Researcher: The target is uL14c, a protein of the chloroplast ribosome's large subunit.

Its sequence is: MIQPQTLLNVADNSGARELMCIRIIGASNRRYAHIGDVIVAVIKEAVPNMPLARSEVVRAVIVRTCKELKRDNGMIIRYDDNAAVVIDQEGNPKGTRIFGAIARELRQLNFTKIVSLAPEVL

The starting design, a 91-residue minibinder, is: SPELFQRLKKYLGDEAARALLEGGKAVVSLRIRRSKKKDEFTLTATVVKDGKRYRRRMTTKDDEANIRELAMSAVRALDEVGDPVEIIIRQ

Predicted structure:
Amino acid sequence: MIQPQTLLNVADNSGARELMCIRIIGASNRRYAHIGDVIVAVIKEAVPNMPLARSEVVRAVIVRTCKELKRDNGMIIRYDDNAAVVIDQEGNPKGTRIFGAIARELRQLNFTKIVSLAPEVL
Amino acid sequence: SPELFQRLKKYLGDEAARALLEGGKAVVSLRIRRSKKKDEFTLTATVVKDGKRYRRRMTTKDDEANIRELAMSAVRALDEVGDPVEIIIRQ
Repeated sequence: MIQPQTLLNVADNSGARELMCIRIIGASNRRYAHIGDVIVAVIKEAVPNMPLARSEVVRAVIVRTCKELKRDNGMIIRYDDNAAVVIDQEGNPKGTRIFGAIARELRQLNFTKIVSLAPEVL
Repeated sequence: SPELFQRLKKYLGDEAARALLEGGKAVVSLRIRRSKKKDEFTLTATVVKDGKRYRRRMTTKDDEANIRELAMSAVRALDEVGDPVEIIIRQ
């Protein structure tokens, strides 16, 4: 379950390695973030000598979750980590590469640039 | 269907494919690993159904057989099995 204080892996090459969720954007009383939700997060770990630094606050979109995702055909899918991609205010990825699989639902949610950079869209 | 069985057999093995097509609850774990040193991709499928565990490992090389196509093809075949299959993606 992704909620405030949840730690997330960063699935891109933006320079952030680990994020902590502060809050979920667009949720008036949302307790949990799901695939495709945008969160406000603080960088807990970052690659040295890059523009993004520890303690900076960023926006990120959830691309993997350990929580079960039920698809229309009744199949259930889940991932082995919680991961996010760092985005700008316009929703574009700050990095140029995405690492690991991401949920195919992101295409339907209009994250097409993120999907195009991913090695696996499952 | 005989076509679905052959696809499931390809990715999961004969026994697992038979078990999945009998119906009932199953959990499928797909582990995706990459070795840059060997220029290899490995897909490991583990099926758990009715307390039994089935495991199949496949290793591919180069872009023609890369893990992207294997993992996506396995998930598409599992989509056709339908309820109640749970898929776990591991990396």

Where does it sit on the target?

Modeller: Along an exposed strand, from target Gly74 to Tyr79, and against the target's C-terminal tail. The binder's fourth strand pairs with that strand, and its third helix lies alongside. All structures and effects here are predicted, and none comes from measurement.

Researcher: Binder Arg68, in that helix, touches target Pro119 and hydrogen-bonds to its backbone, while binder loop residue Asp83 meets target Gly74. Is predicted binding worse or better with R68Y+D83T?

Modeller: Far worse. The mutant has no reliable placement on the target. Losing arginine's hydrogen bond may matter, but the two substitutions can't be separated.

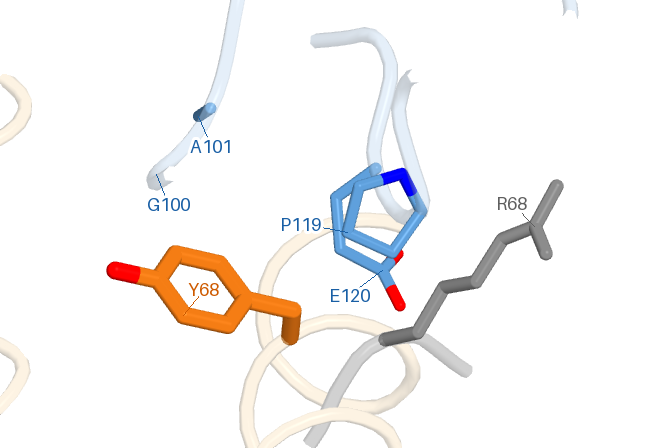
R68Y near target Pro119 and Glu120, with the old side chain gray, the new one orange and target residues blue. In every panel, a dashed line is a polar contact in that particular model; a bond that most other predictions lack is treated as absent in the text.

Researcher: In the binder's pairing strand, Ile88 rests on target Arg78, and Ile89 on target Ile77, Tyr79 and Leu122. Might I88L+I89E be expected to bind more poorly?

Modeller: Yes, much poorer binding is expected, with no convincing complex. Putting a charge among hydrophobic residues is a plausible cause, though I88L may contribute.

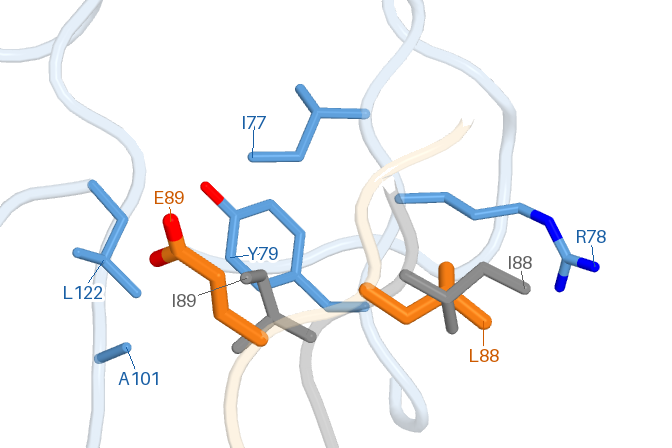
I88L+I89E laid onto the earlier design's pose, near target Ile77, Arg78, Tyr79 and Leu122.

Researcher: Binder helix residue Asp79 forms a salt bridge with target Arg104 and contacts target Asn73 and Met75. Can you tell me whether D79M+I88M, which also alters the contact with target Arg78, improves or worsens binding?

Modeller: It greatly worsens predicted binding, and the docking becomes uncertain. Methionine cannot keep the salt bridge, although either substitution could be responsible.

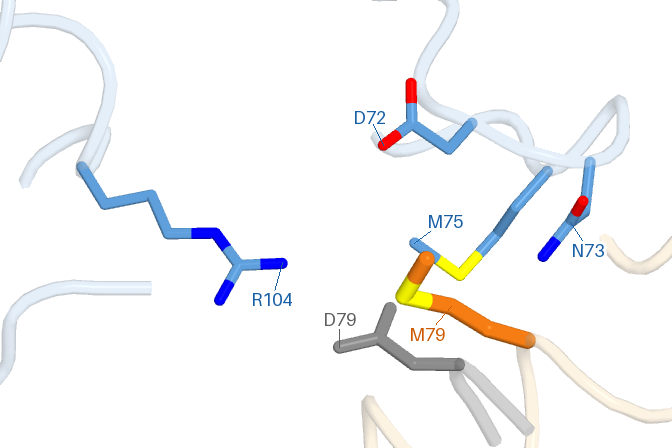
D79M with target Asn73, Met75 and Arg104.

Researcher: Binder strand residue Ile87 lies against target Met75 and Ile77, its backbone paired with target Ile76 and Arg78. Is binding worse or better with I87V?

Modeller: Far better, as modelled, so this becomes the parent for further substitutions. Valine keeps those contacts. Binder Asp83 gains a backbone hydrogen bond with target Asn73, while binder Gln91 stops resting on target Gly100 and Ala101. The smaller side chain may let the strands settle together more comfortably.

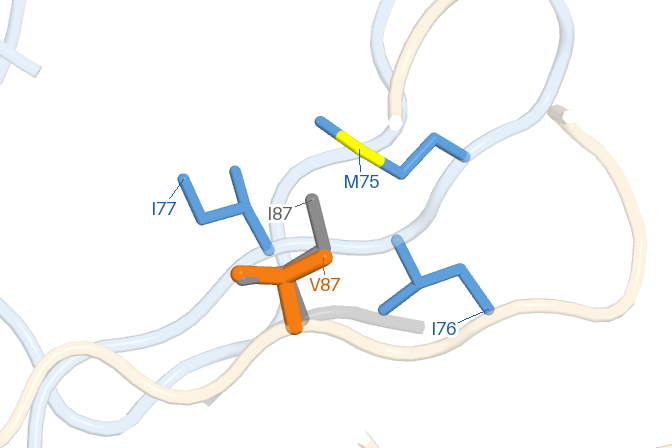
I87V with target Met75, Ile76 and Ile77.

Researcher: Val75, on the binder's helix, touches target Leu122. Might V75R be expected to bind more poorly?

Modeller: Yes, far poorer binding is expected, and no dependable arrangement emerges. A long, charged side chain probably fits badly in this hydrophobic spot.

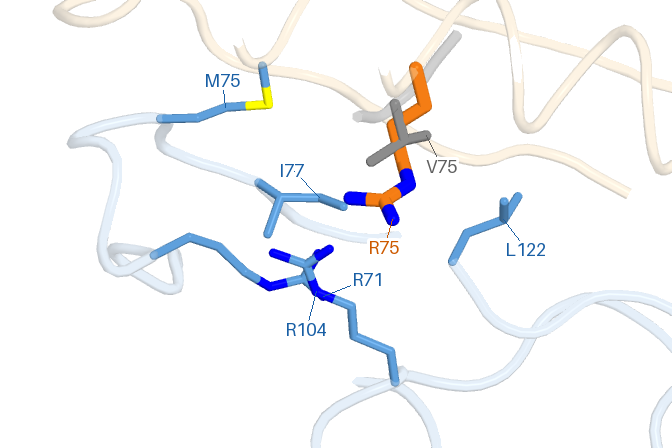
V75R with target Met75, Ile77, Arg104 and Leu122.

Researcher: The parent's Val87 contacts target Met75 and Ile77. Does V87M improve or worsen predicted binding?

Modeller: It worsens it sharply. Methionine reaches the same residues, but binder Asp79 loses touch with target Met75. With valine also ahead of isoleucine, the space seems to suit a small side chain.

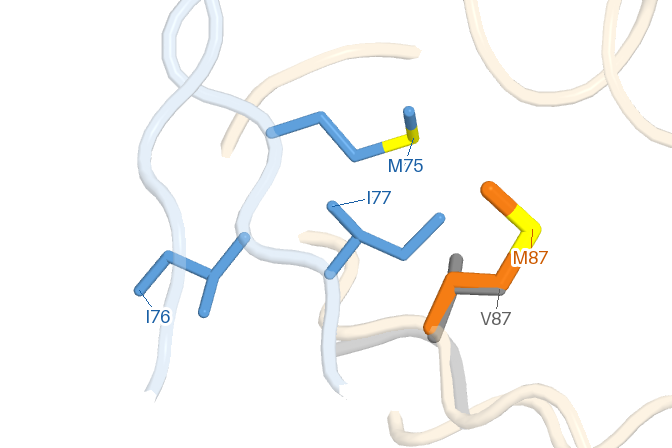
V87M with target Met75, Ile76 and Ile77.

Researcher: The parent's terminal Gln91 touches target Arg64 and makes a backbone hydrogen bond to target Asp80. Is binding worse or better with Q91N?

Modeller: Neither; predicted binding is about unchanged, and the parent stays. Asparagine keeps that bond, meets target Gly100 and hydrogen-bonds to the backbone of target Ala101, perhaps offsetting the lost Arg64 contact.

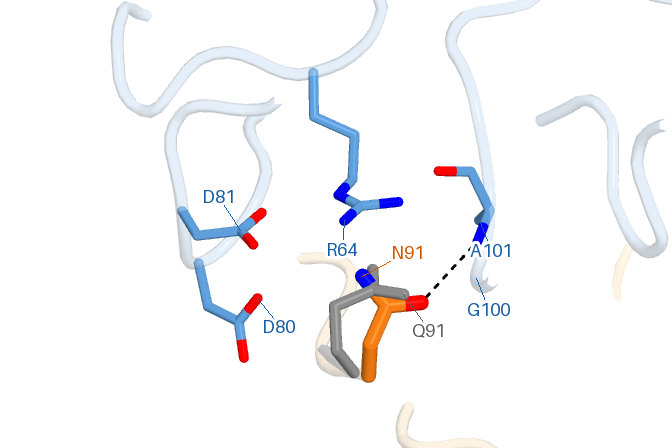
Q91N with target Arg64, Asp80, Gly100 and Ala101.

Researcher: Might Q91F, replacing that same glutamine beside target Arg64 and Asp80, be expected to bind more poorly?

Modeller: Yes, much poorer binding is expected. The ring lies against target Glu120 and Leu122, the Asp80 bond disappears, and binder Val87 loses contact with target Ile77. Phenylalanine may pull the strand's end out of position.

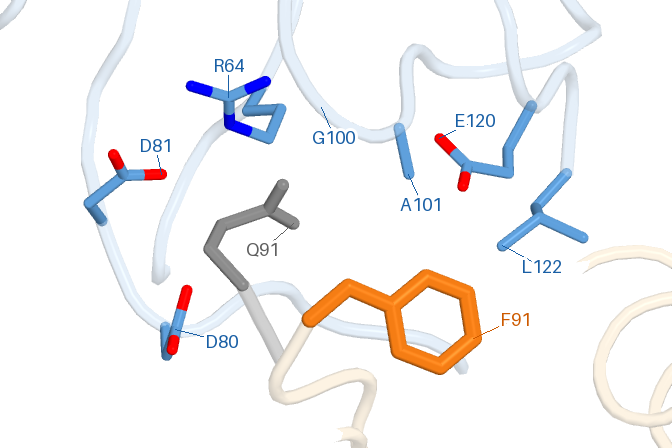
Q91F with target Arg64, Asp80, Glu120 and Leu122.

Researcher: Binder loop residue Pro84 has no consistent target contact. Binder strand residue Glu86 touches target Ile76 and forms a salt bridge with target Arg78, but sits near target Glu68. Can you tell me whether P84N+E86T improves or worsens binding?

Modeller: It improves predicted binding, and both substitutions join the parent. Asn84 likewise has no consistent contact, while Thr86 still touches Ile76 and gives up the salt bridge. Threonine suits strands and removes the like-charge pairing, which may explain the gain, but the loop change could also help.

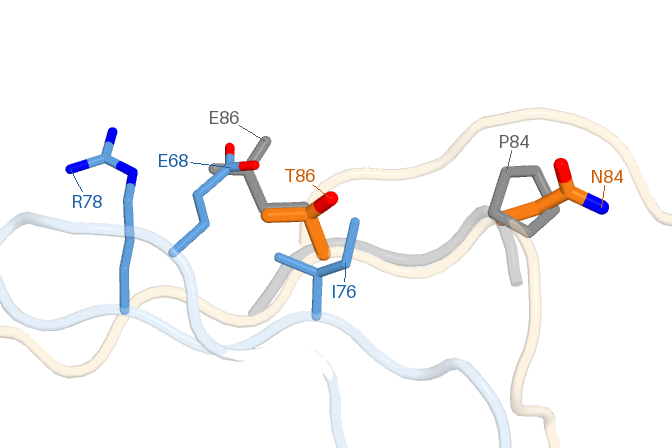
P84N+E86T with target Glu68, Ile76 and Arg78.

Researcher: Binder Gly82, in the same loop, only grazes target Asn73, Gly74 and Met75. Is predicted binding worse or better with G82D?

Modeller: Far worse. Aspartate finds no lasting partner, and binder Asp79 loses its backbone hydrogen bond to target Asn73. The turn may need backbone angles that glycine adopts most easily.

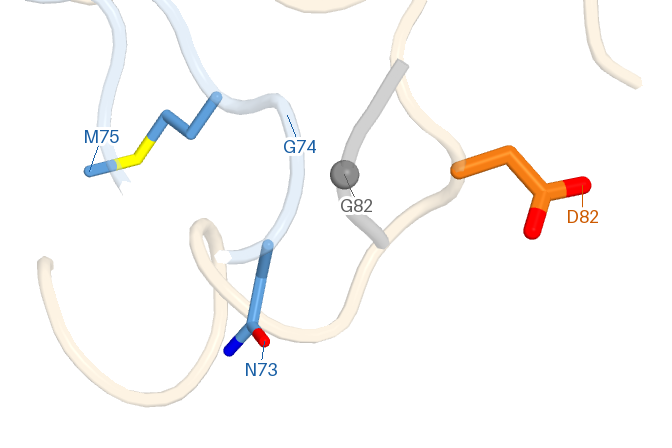
G82D with target Asn73, Gly74 and Met75.

Researcher: Binder Met72, on the helix, leans on target Leu122. Might M72R be expected to bind more poorly?

Modeller: No; predicted binding is similar, so the parent is kept. Arginine just brushes target Val121 and Leu122, suggesting that methionine's contact contributes little.

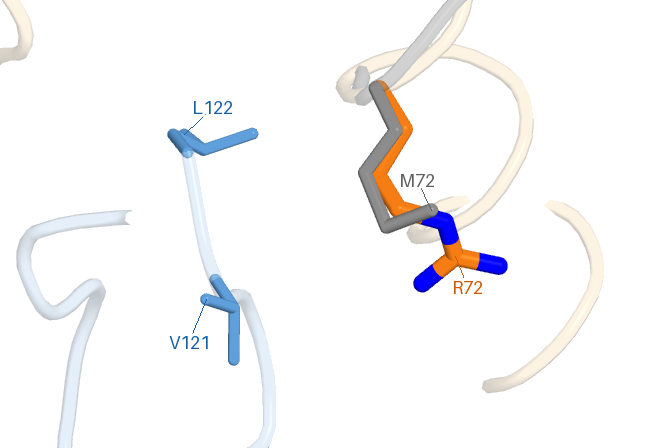
M72R with target Val121 and Leu122.

Researcher: Binder helix residue Leu78 scarcely reaches target Met75, and binder Ile88 rests on target Arg78. Does L78P+I88G improve or worsen binding?

Modeller: It worsens predicted binding severely, leaving no trustworthy complex. Proline tends to break helices and glycine to loosen strands, so either could undermine the fold.

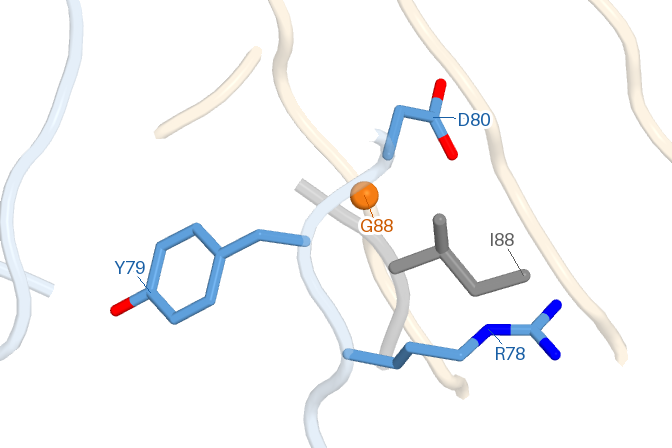
I88G with target Arg78, Tyr79 and Asp80.

Researcher: Binder Ile89 sits among target Ile77, Tyr79 and Leu122, its backbone paired with target Arg78 and Asp80. Is predicted binding worse or better with I89L?

Modeller: Far worse. Leucine keeps the same contacts, so they don't explain it. It does lack isoleucine's branch at the beta carbon, next to the backbone, a feature that generally favors strands.

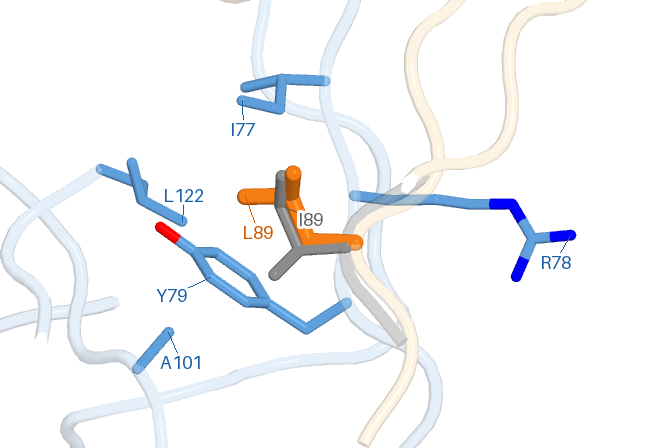
I89L with target Ile77, Tyr79 and Leu122.

Researcher: Back at binder Met72, which touches target Leu122, might M72W be expected to bind more poorly?

Modeller: No; similar binding is expected, and methionine stays. Tryptophan only skims target Val121 and Leu122. This position probably lies at the rim, with room for varied side chains.

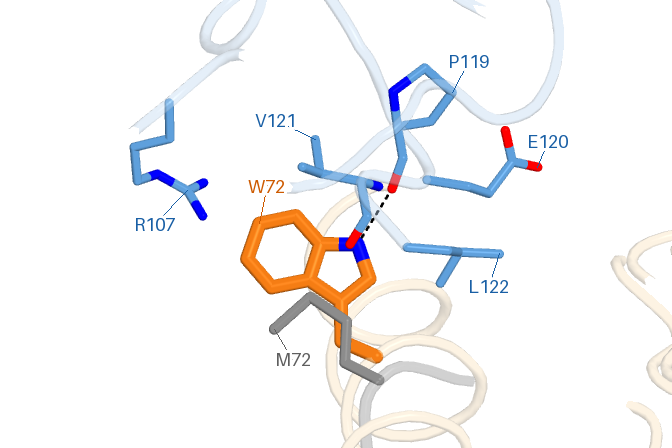
M72W with target Glu120, Val121 and Leu122.

Researcher: Binder Leu78 has only its glancing contact with target Met75. Can you tell me whether L78H improves or worsens binding?

Modeller: It worsens it greatly in the prediction, and the binder's placement becomes unreliable. That faint contact hardly accounts for this. Leucine may instead support the binder's own hydrophobic core.

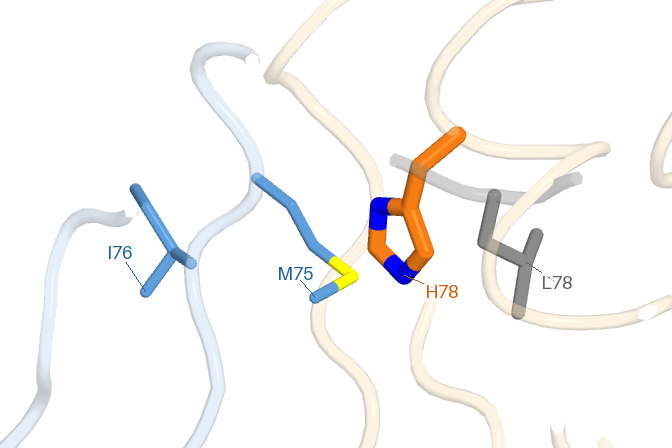
L78H with target Met75 and Ile76.

Researcher: Ala71, on the binder's helix, lightly touches target Leu122. Is predicted binding worse or better with A71R?

Modeller: Better, and the mutant becomes the parent. Arginine lies against target Glu120 and forms a salt bridge with it, the likely source of the gain. Binder Met72 also reaches Glu120, and binder Asp79 adds a hydrogen bond to target Asn73, though binder Val87 loses contact with target Ile77.

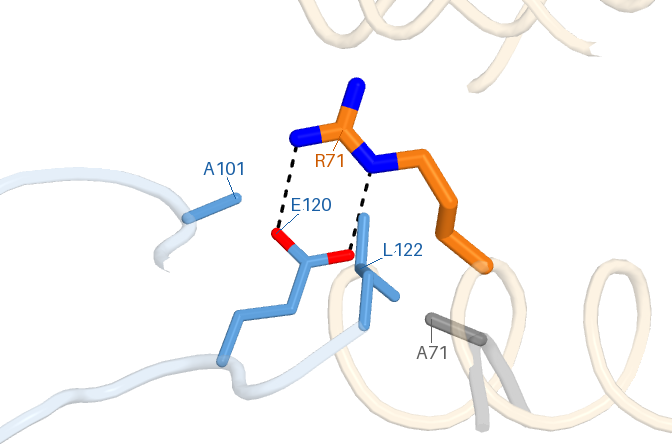
A71R with target Ala101, Glu120 and Leu122.

Researcher: Binder Asp79 now hydrogen-bonds to target Asn73, touches target Met75 and pairs with target Arg104. Might D79P be expected to bind more poorly?

Modeller: Yes, poorer binding is expected. Proline touches Asn73 and Met75, but the hydrogen bonds and salt bridge go, as does the backbone bond between binder Val85 and target Ile76. Those polar losses probably outweigh the packing gained nearby.

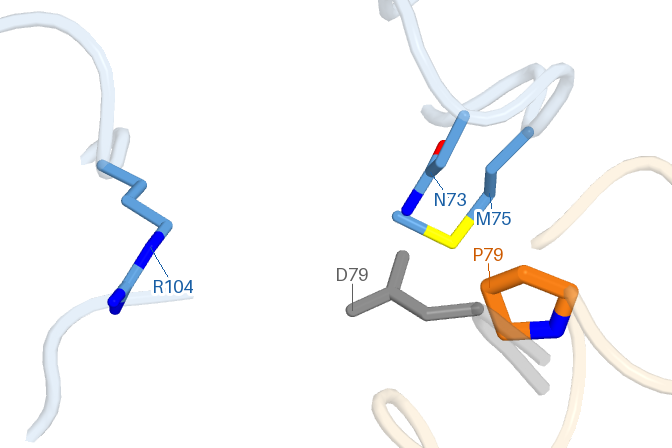
D79P with target Asn73, Met75 and Arg104.

Researcher: Binder Arg90, at the strand's end, lies against target Asp80. Does R90K improve or worsen predicted binding?

Modeller: Neither; it looks neutral and isn't carried forward. Lysine makes the same contact, presumably because it is also long and positive.

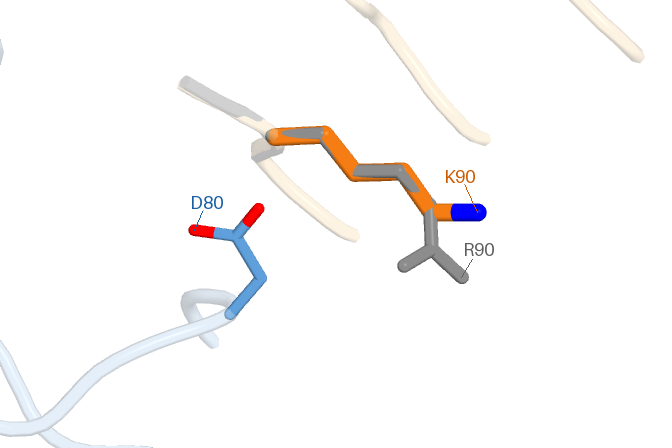
R90K with target Asp80.

Researcher: Binder Ile89 still contacts target Ile77, Tyr79 and Leu122. Is binding worse or better with I89V?

Modeller: Neither; predicted binding is about the same, so isoleucine stays. Valine keeps those contacts and the backbone pairing, and binder Val87 regains target Ile77. Set beside leucine's result, this suggests beta branching matters more than size here.

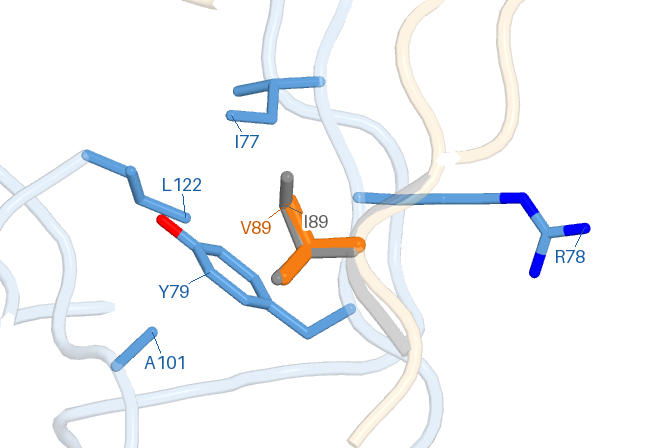
I89V with target Ile77, Tyr79 and Leu122.

Researcher: Which design comes out best overall?

Modeller: The one carrying A71R+P84N+E86T+I87V, which is predicted to bind far better than the start, with a confidently modelled interface.

Its sequence is: SPELFQRLKKYLGDEAARALLEGGKAVVSLRIRRSKKKDEFTLTATVVKDGKRYRRRMTTKDDEANIRELRMSAVRALDEVGDNVTVIIRQ

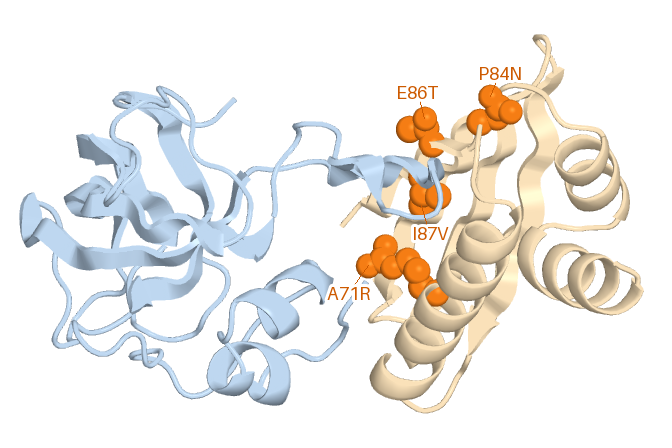
The whole final complex, with the target pale blue, the binder pale orange and side chains that differ from the start as orange spheres.

Researcher: What does this target want from a binder?

Modeller: The predictions favor a strand whose positions 85, 87 and 89 pair with the backbone of target Ile76, Arg78 and Asp80. Binder position 87 does best with a small valine against target Met75, and 89 with isoleucine or valine against target Ile77, Tyr79 and Leu122. Binder Asn84 and Thr86 are favored as a pair.

On the binder's helix, they favor hydrophobic Val75 against target Leu122, flanked by complementary charges: Arg68 and Arg71 toward target Glu120, and Asp79 toward target Arg104. Binder position 72 tolerates arginine or tryptophan, 90 lysine and 91 asparagine.

In the binder, they argue against methionine at 87, leucine at 89, arginine at 75, proline at 79 and phenylalanine at 91. They also favor keeping its Leu78 and Gly82, which hardly meet the target but may hold the binding surface in shape.